Scientist: A tryptophan on a helix marks this site on the target, a dehydrogenase from Halieaceae. The binder is a nanobody, numbered sequentially along its chain.

The target sequence is MNDTQYLQYCRNLWQQFSDTLNKRCASLDDEHPLRLLATEFARLADDQEDLYRDGPDLIMRLFSHHPEFAPTLPRTLLWFLGGDCLHVLTEEEIAVFQQLDDERQAFATKGETFDYGSAAAARLPFAQVPQQKSGQNY

The starting nanobody is EVQLVESGGGLVQPGGSLTLSCAASGFTISRYDMAWYRQAPGKKRELVAYIFHFGRTDYMKSVKGRFTISRDNAKNSVYLQMNSLRAEDTAVYYCAAAKKYYEMDYWGQGTLVTVSS

Co-folded model of the target and the binder:
């Protein structure tokens, strides 16, 4: 998996989380703070530079005010976005992500396919795959 | 004490090569994006190369294809391989560390690179 494919994989994870969050907020009042926050998640899905700049703050605001969502966020997104998100990860998880990055790049150099989602799921107990059934994730 | 210490600067002829090193102490770079900046006399400091904690690299246009940033988390170090050097590459080169995307928290003291006959 080269860097372009990795970026697209991580953007797909953000898009899927954003879609799920917005669906769960659809019955809330238009001005409800969680619904407004979910709208910001959807806005960042469209612009990669905005995602890097503002994504970590959105995640930390979500966890601070709505901690029930912390278990549902893919651990790969915490690693990808960095910043304050990295303080949520353990040293063991960071070492796993560093190993996954080394492997995906080595496979890309050989022109070989790397199933990042399966490799992450096997090594990270709460890592999410990019494709989820509608309804509950995990 | 947090420190970033650059080394490997010096005088080099046009077309030559140089490797800069940056050793970090007082923190681990594994959670940081790392960067090289440069500042020529009378000019603003400019980003040369950026390496994300997940390994992606970005370069300024004028150095792309000539310079390579790399990191070694086990050695707590960052490198800049500079090839095909030009007089316009003459500057003080700074190592920097960012916790947040493109927001530098720590800076080195710099190492001088002079490209001259």
């Amino acid at each position: 998996m080269n860097d372009t494919q990795y970026l697209q994989y991580c953007r797909n994870l953000w898009q899927q989380f954003s879609d799920t969050l917005n669906k769960r907020c659809a019955s809330l009042d238009d001005e409800h703070p969680l619904r407004l926050l979910a709208t910001e998640f959807a806005r960042l899905a469209d612009d990669q530079e905005d995602l890097y700049r503002d994504g970590p703050d959105l995640i930390m605001r979500l966890f601070s005010h709505h901690p029930e969502f912390a278990p549902t966020l893919p651990r790969t997104l915490l690693w990808f976005l960095g910043g304050d998100c990295l303080h949520v990860l353990t040293e063991e998880e960071i070492a796993v992500f560093q190993q996954l990055d080394d492997e995906r790049q080595a496979f890309a150099t050989k022109g070989e396919t790397f199933d990042y989602g399966s490799a992450a799921a096997a090594r990270l107990p709460f890592a999410q795959v990019p494709q989820q059934k509608s309804g509950q994730n995990y | 004490e947090v420190q970033l210490v650059e080394s490997g600067g010096g005088l080099v002829q046009p077309g030559g090569s140089l490797t800069l090193s940056c050793a970090a102490s007082g923190f681990t770079i594994s959670r940081y994006d790392m960067a090289w900046y440069r500042q020529a006399p009378g000019k603003k400091r400019e980003l040369v190369a950026y390496i994300f904690h997940f390994g992606r690299t970005d370069y300024m246009k004028s150095v792309k294809g000539r310079f390579t940033i790399s990191r070694d988390n086990a050695k707590n170090s960052v490198y800049l391989q500079m090839n095909s050097l030009r007089a316009e590459d003459t500057a003080v080169y700074y190592c920097a560390a960012a916790k947040k995307y493109y927001e530098m928290d720590y800076w080195g003291q710099g190492t001088l690179v002079t490209v001259s006959s």

Colleague: All the structures and binding effects here are computed, and experiments would be needed to confirm them.

Scientist: In the nanobody, Arg31 of CDR1 touches the target's Leu86 and Ile94, hydrogen-bonds to the Leu89 backbone and forms a salt bridge with Glu91. His53 of CDR2 touches target Trp79 and Leu86 and bonds to the Trp79 backbone. What do R31K and H53F do?

Colleague: Predicted binding is greatly reduced, with no reliable pose. Phenylalanine cannot make histidine's hydrogen bond, which may matter, but either mutation could be responsible.

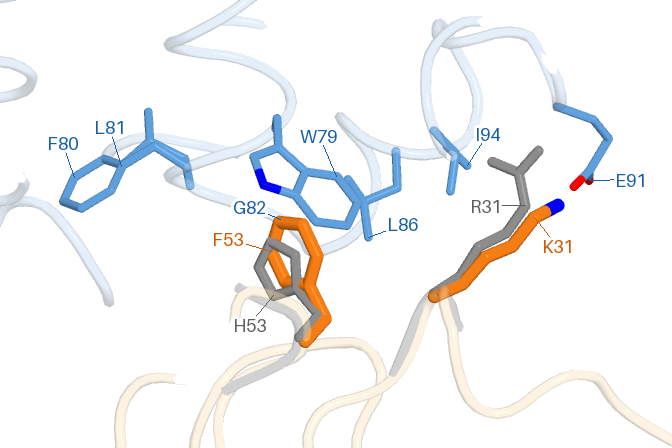
R31K and H53F are overlaid on the earlier pose, with old side chains gray, new ones orange and target residues, including Trp79, Leu86 and Glu91, blue. Each close-up shows one of several predicted models, with close polar atoms joined by dashes; the description keeps to bonds found in a majority of the models.

Scientist: What about F54A, R56K and Y101N? On the target, Phe54 contacts Tyr6, Leu7, Tyr52, Trp79 and Phe80, Arg56 meets Asp3 and Leu7, and CDR3's Tyr101 meets Tyr52 and Arg53.

Colleague: Predicted affinity is far lower, again without a dependable pose. Alanine probably leaves that aromatic pocket underfilled, though the other mutations may contribute.

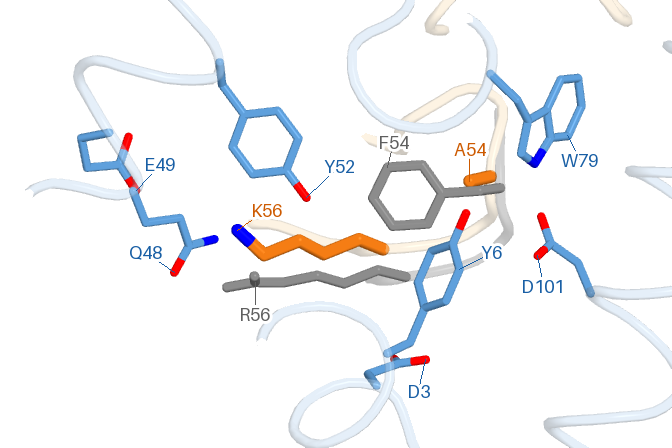
F54A and R56K are shown with target Asp3, Tyr6, Tyr52 and Trp79.

Scientist: And if R31L and R56M replace both of those arginines?

Colleague: This mutant is predicted to bind much more tightly and becomes the best design so far. Leu31 keeps target Leu86 and Ile94 while giving up the salt bridge and hydrogen bond, and Met56 keeps Asp3 and Leu7. Uncharged, hydrophobic side chains seem to suit one or both patches better.

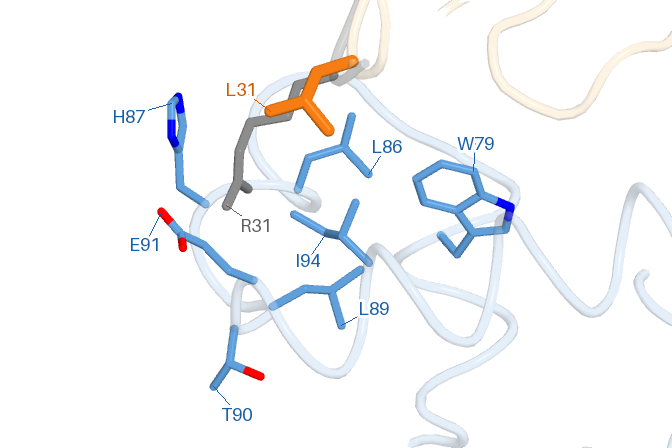
R31L is shown with target Leu86, Glu91 and Ile94.

Scientist: From there, L31T changes that leucine, and H53F changes the histidine bonded to target Trp79. What follows?

Colleague: Predicted binding is sharply reduced, and the placement is uncertain. H53F is again a suspect, although threonine also offers less hydrophobic surface than leucine.

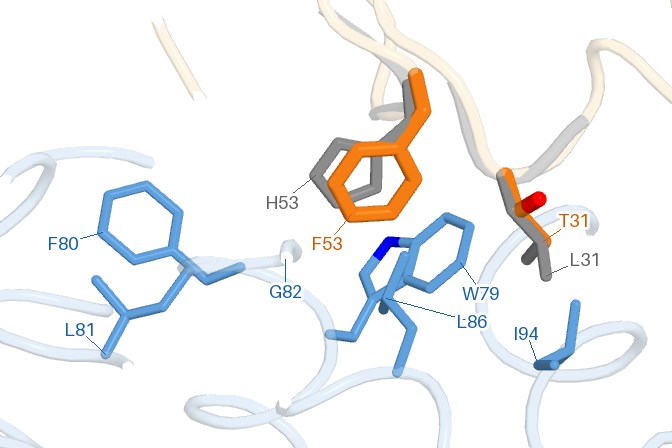
L31T and H53F are overlaid on the earlier pose near target Trp79, Leu86 and Ile94.

Scientist: Take L31F, G55Y and K100N. Beyond Leu31's hydrophobic contacts, Gly55 only grazes target Gln105, and Lys100 target Asp84.

Colleague: The mutant is predicted to bind far more weakly. Phe31 retains target Leu86 and Ile94, Tyr55 reaches Asp101 and Gln105, and Asn100 brushes Gly83. However, the binder's Phe54 loses Trp79, so the added bulk may unseat CDR2.

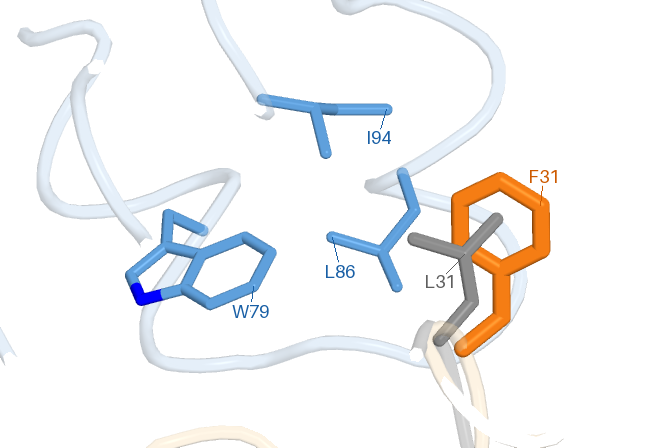
L31F is shown with target Trp79, Leu86 and Ile94.

Scientist: How about F54N and Y101F? Here Phe54 lies against target Tyr6, Trp79 and Phe80, its backbone bonded to Arg104, while Tyr101 rests on target Tyr52.

Colleague: Predicted binding is improved, and both mutations are carried forward. Asn54 keeps target Tyr6, Trp79 and Arg104, adding hydrogen bonds to Tyr52 and the Phe80 backbone. Phe101 touches target Glu49, Tyr52 and Arg53. The new bonds may compensate for the lost ring, but the gain could come from either position.

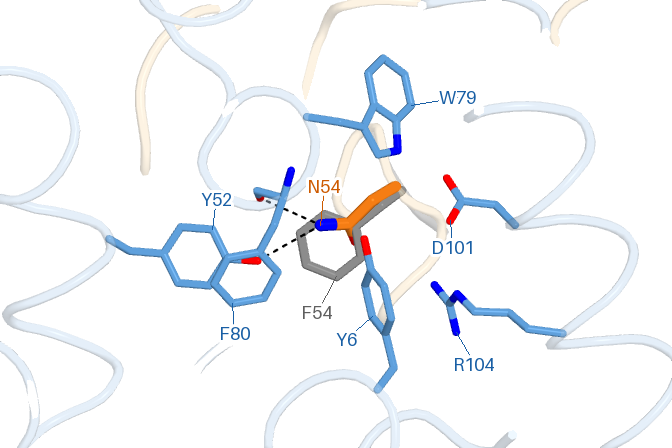
F54N is shown with target Tyr6, Tyr52, Trp79 and Phe80.

Scientist: Consider N54T, M56D and K100S. Alongside that asparagine, Met56 now contacts target Asp3, Tyr6, Tyr52 and Phe80, and Lys100 forms a salt bridge with target Asp84.

Colleague: Predicted affinity is much lower. Thr54 lacks asparagine's side-chain bonds, and Ser100 loses the salt bridge. Asp56 pairs with target Arg104 but sits near Asp3, so charge repulsion may add to those losses.

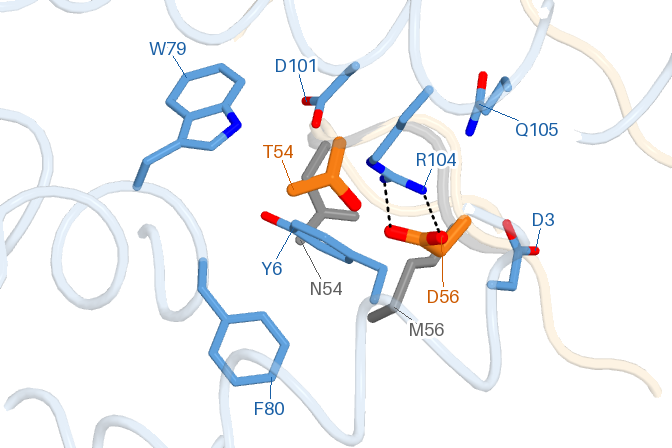
N54T and M56D are shown with target Asp3, Tyr6, Trp79 and Arg104.

Scientist: What if M56I alters that methionine, while F101H replaces the ring against target Glu49, Tyr52 and Arg53?

Colleague: Predicted binding is reduced. Ile56 touches target Asp3, Tyr6 and Leu7 but misses Tyr52 and Phe80, and the binder's Thr57 loses a backbone bond to Asp3. His101 meets target Tyr52, Leu81 and Gly82, bonding to the Leu81 backbone. Branched isoleucine may fit less well than flexible methionine.

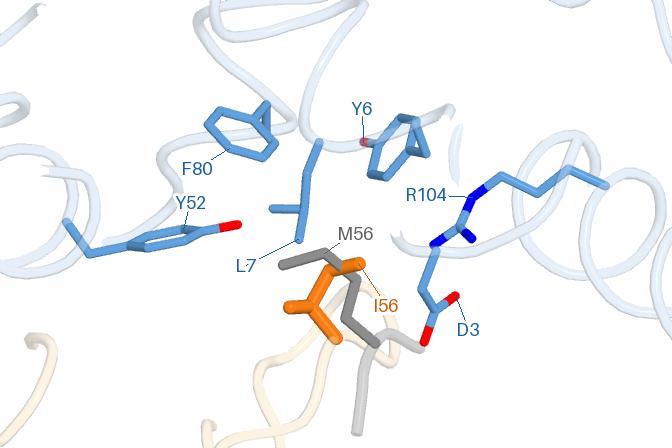
M56I is shown with target Asp3, Tyr6, Leu7 and Phe80.

Scientist: And H53I with G55P? His53 has its bond to target Trp79 and touches Gly82 and Leu86, while Gly55's backbone bonds to target Gln105.

Colleague: This one is predicted to bind more weakly. Ile53 still touches target Trp79 and Leu86, and Pro55 meets Asp101 and Gln105, but both hydrogen bonds disappear, as does Asn54's bond to target Tyr52. Nonpolar contact apparently does not replace them.

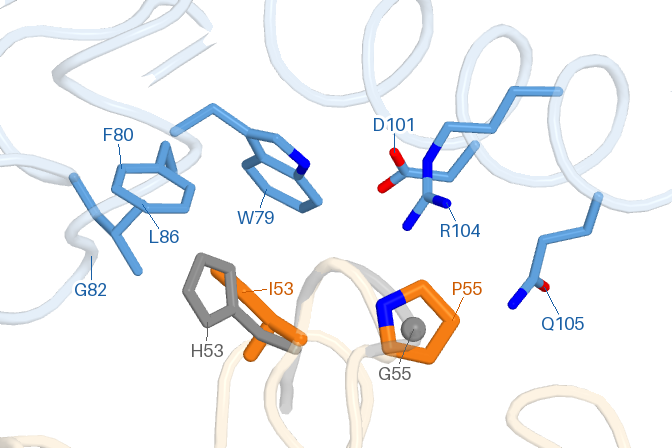
H53I and G55P are shown with target Trp79, Leu86, Asp101 and Gln105.

Scientist: The binder's Phe52 leans on the target's Tyr52, to which Asn54 also bonds. What happens with F52L and N54S?

Colleague: Predicted binding is essentially unchanged, so the best design so far stays. Leu52 keeps the contact, while Ser54 retains target Tyr6 and Arg104 but loses the side-chain bonds. New hydrogen bonds from the binder's Asp33 and His53 to Tyr52 may compensate.

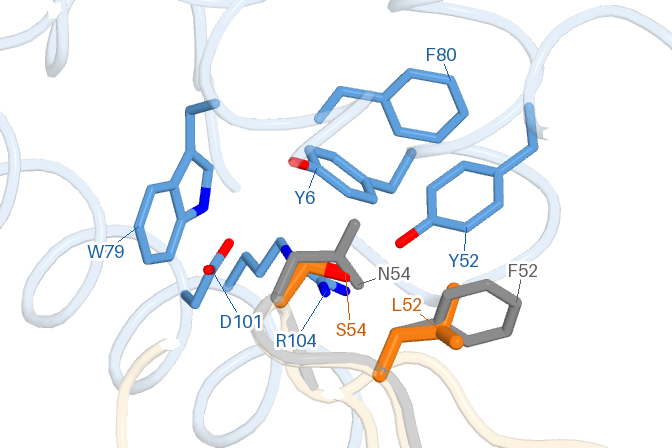
F52L and N54S are shown with target Tyr6, Tyr52, Trp79 and Arg104.

Scientist: What of S30F, L31G and M56T? Ser30 skims target Trp79 and Gln98, Leu31 covers Trp79, Leu86 and Ile94, and Met56 spans Asp3, Tyr6, Tyr52 and Phe80.

Colleague: Predicted affinity is far lower. Phe30 settles against target Trp79, Ile94 and Gln98, but Gly31 hardly reaches Leu86, and Thr56 keeps only Asp3 and Tyr6. The added ring seemingly cannot make up for trimming two hydrophobic side chains.

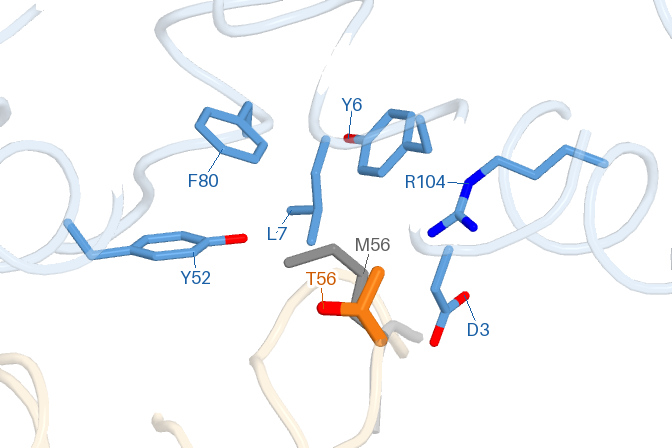
M56T is shown with target Asp3, Tyr6, Tyr52 and Phe80.

Scientist: Suppose L31R and M56R put arginines back on those same two patches.

Colleague: Predicted binding is greatly reduced, and no convincing pose emerges. This mirrors the earlier swap and supports a hydrophobic preference, though it still does not separate the two positions.

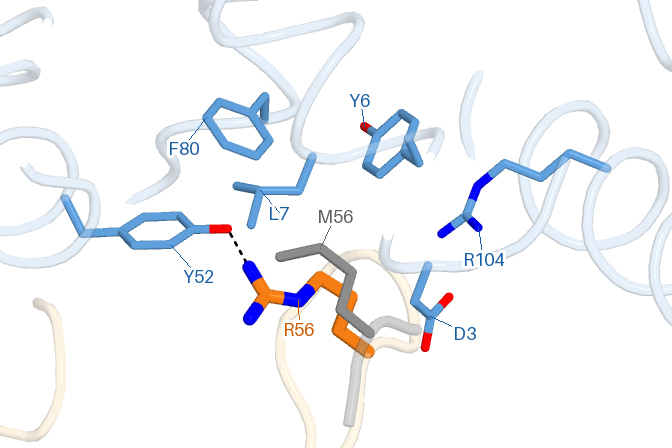
M56R is shown with target Asp3, Tyr6, Phe80 and Arg104.

Scientist: How do L31I and N54E fare? They replace the leucine on target Trp79, Leu86 and Ile94, and the asparagine bonded to target Tyr52 and Phe80.

Colleague: The mutant is predicted to bind much more weakly. Ile31 reaches only Leu86, suggesting that shape matters as well as hydrophobicity. Glu54 keeps the Tyr52 bond but loses the one to Phe80, perhaps because a carboxylate cannot donate a hydrogen bond.

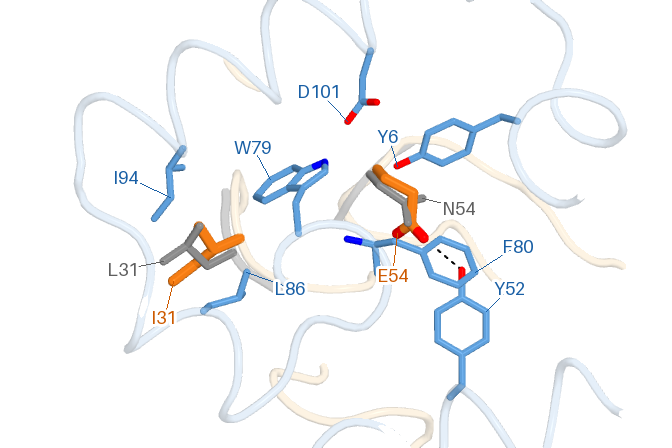
L31I and N54E are shown with target Tyr52, Trp79, Phe80 and Leu86.

Scientist: Now take N54F, K99R and F101H. Asn54 has those same bonds, Lys99 just brushes target Gly83 and His87, and Phe101 contacts target Glu49, Tyr52 and Arg53.

Colleague: Predicted affinity is higher, making this the best design so far. Phe54 nestles against target Tyr6, Trp79 and Phe80, and Arg99 bonds to Gly83, backbone to backbone. His101 touches target Tyr52 and Leu81 and bonds to the Phe80 and Leu81 backbones. The binder's Lys100 and Tyr102 also gain target Arg53 and Tyr52, respectively. CDR3 may be better seated, but F101H also appears in a mutant with lower predicted affinity, so the credit belongs to the combination.

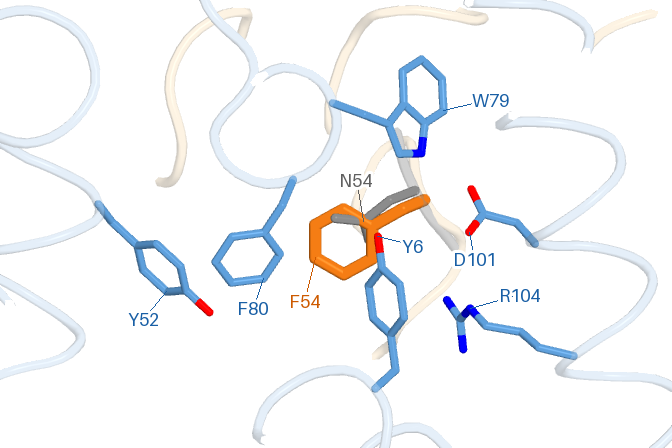
N54F is shown with target Tyr6, Trp79, Phe80 and Arg104.

Scientist: On that design, what do L31M, H53Y and M56N do? Leu31 covers target Trp79, Leu86 and Ile94, His53 bonds to Trp79, and Met56 touches Asp3.

Colleague: Predicted binding is strongly reduced, and the nanobody shifts. Met31 moves to target Asp3, Tyr6 and Leu7, Tyr53 bonds to the Phe80 backbone, and Asn56 makes little contact. CDR3 loses its bonds to target Gly83 and Arg53. Tyrosine may be too large for histidine's place, though its effect is not isolated.

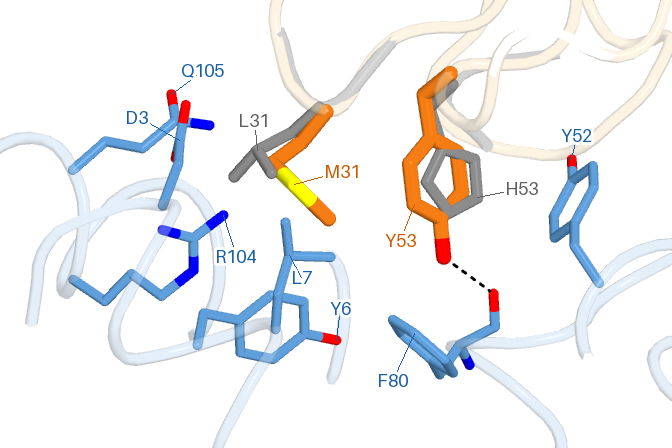
H53Y and L31M are shown near target Asp3, Tyr6, Leu7 and Phe80, with the old binder overlaid on the new pose.

Scientist: And L31R, H53D and Y102G? These alter the same leucine and histidine, plus the tyrosine resting on target Tyr52.

Colleague: Predicted affinity is much lower. Without a trustworthy pose, contacts cannot explain it, but placing charges beside target Trp79 and removing a ring could both be costly.

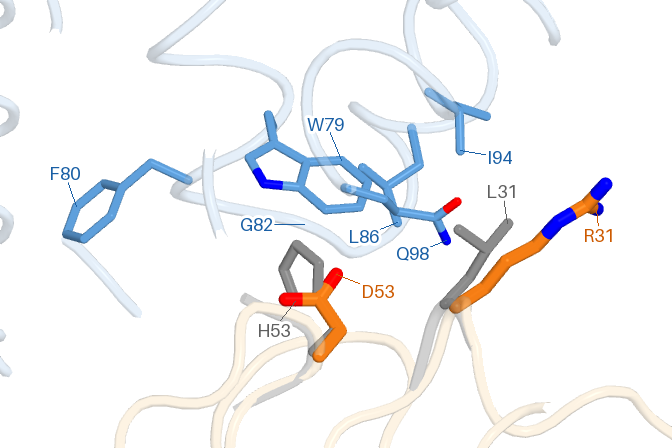
H53D and L31R are overlaid on the earlier pose near target Trp79, Leu86 and Ile94.

Scientist: What about L31R, R99K and H101Y? Leu31 sits on its hydrophobic patch, Arg99 bonds to target Gly83, and His101 to target Phe80 and Leu81.

Colleague: This mutant is predicted to bind far more weakly. Arg31 regains the salt bridge with target Glu91 but loses Trp79, while Lys99 keeps the Gly83 bond. Tyr101 lacks histidine's bonds, and Lys100 and Tyr102 lose target Arg53 and Tyr52. The salt bridge apparently cannot offset those losses.

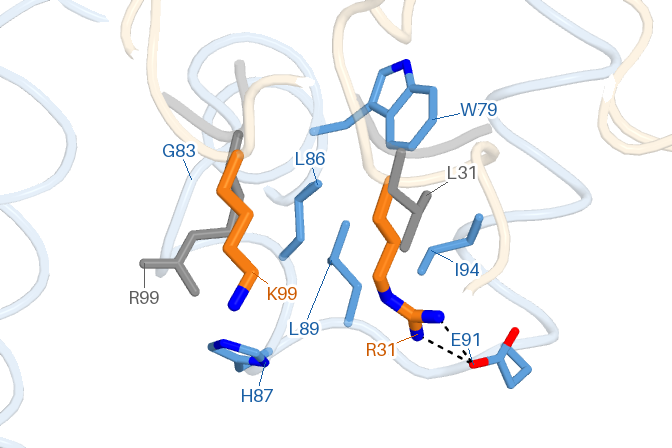
L31R and R99K are shown with target Trp79, Gly83, Leu86 and Glu91.

Scientist: Which design is best overall?

Colleague: The one carrying R31L, R56M, K99R and Y101H relative to the start, over which its predicted binding is greatly improved. Its interface is modelled with confidence.

Its sequence is EVQLVESGGGLVQPGGSLTLSCAASGFTISLYDMAWYRQAPGKKRELVAYIFHFGMTDYMKSVKGRFTISRDNAKNSVYLQMNSLRAEDTAVYYCAAARKHYEMDYWGQGTLVTVSS

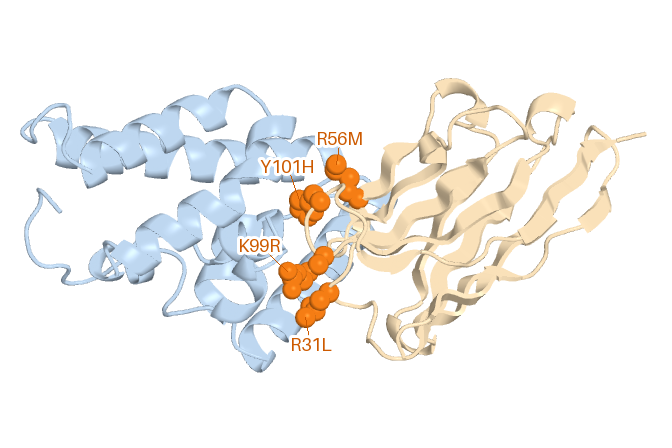
The whole final complex is shown with the target pale blue, the binder pale orange and the side chains that differ from the start as orange spheres.

Scientist: So what does this target want from a binder?

Colleague: The mutations come in groups, so preferences at single positions are inferences. The predictions favor leucine at binder position 31, against target Trp79, Leu86 and Ile94, and histidine at 53, bonded to the Trp79 backbone. Position 54 takes phenylalanine to fill the aromatic pocket or asparagine to hydrogen-bond within it, and serine is tolerated alongside F52L. Glycine suits 55, and flexible, uncharged methionine suits 56. In CDR3, they favor Arg99 with His101, bonding to the target backbone at Gly83, Phe80 and Leu81.

They disfavor charge at binder positions 31, 54 and 56, even where a salt bridge forms, as well as smaller or differently shaped side chains at 31 and 56, bulk at 55, and replacing His53.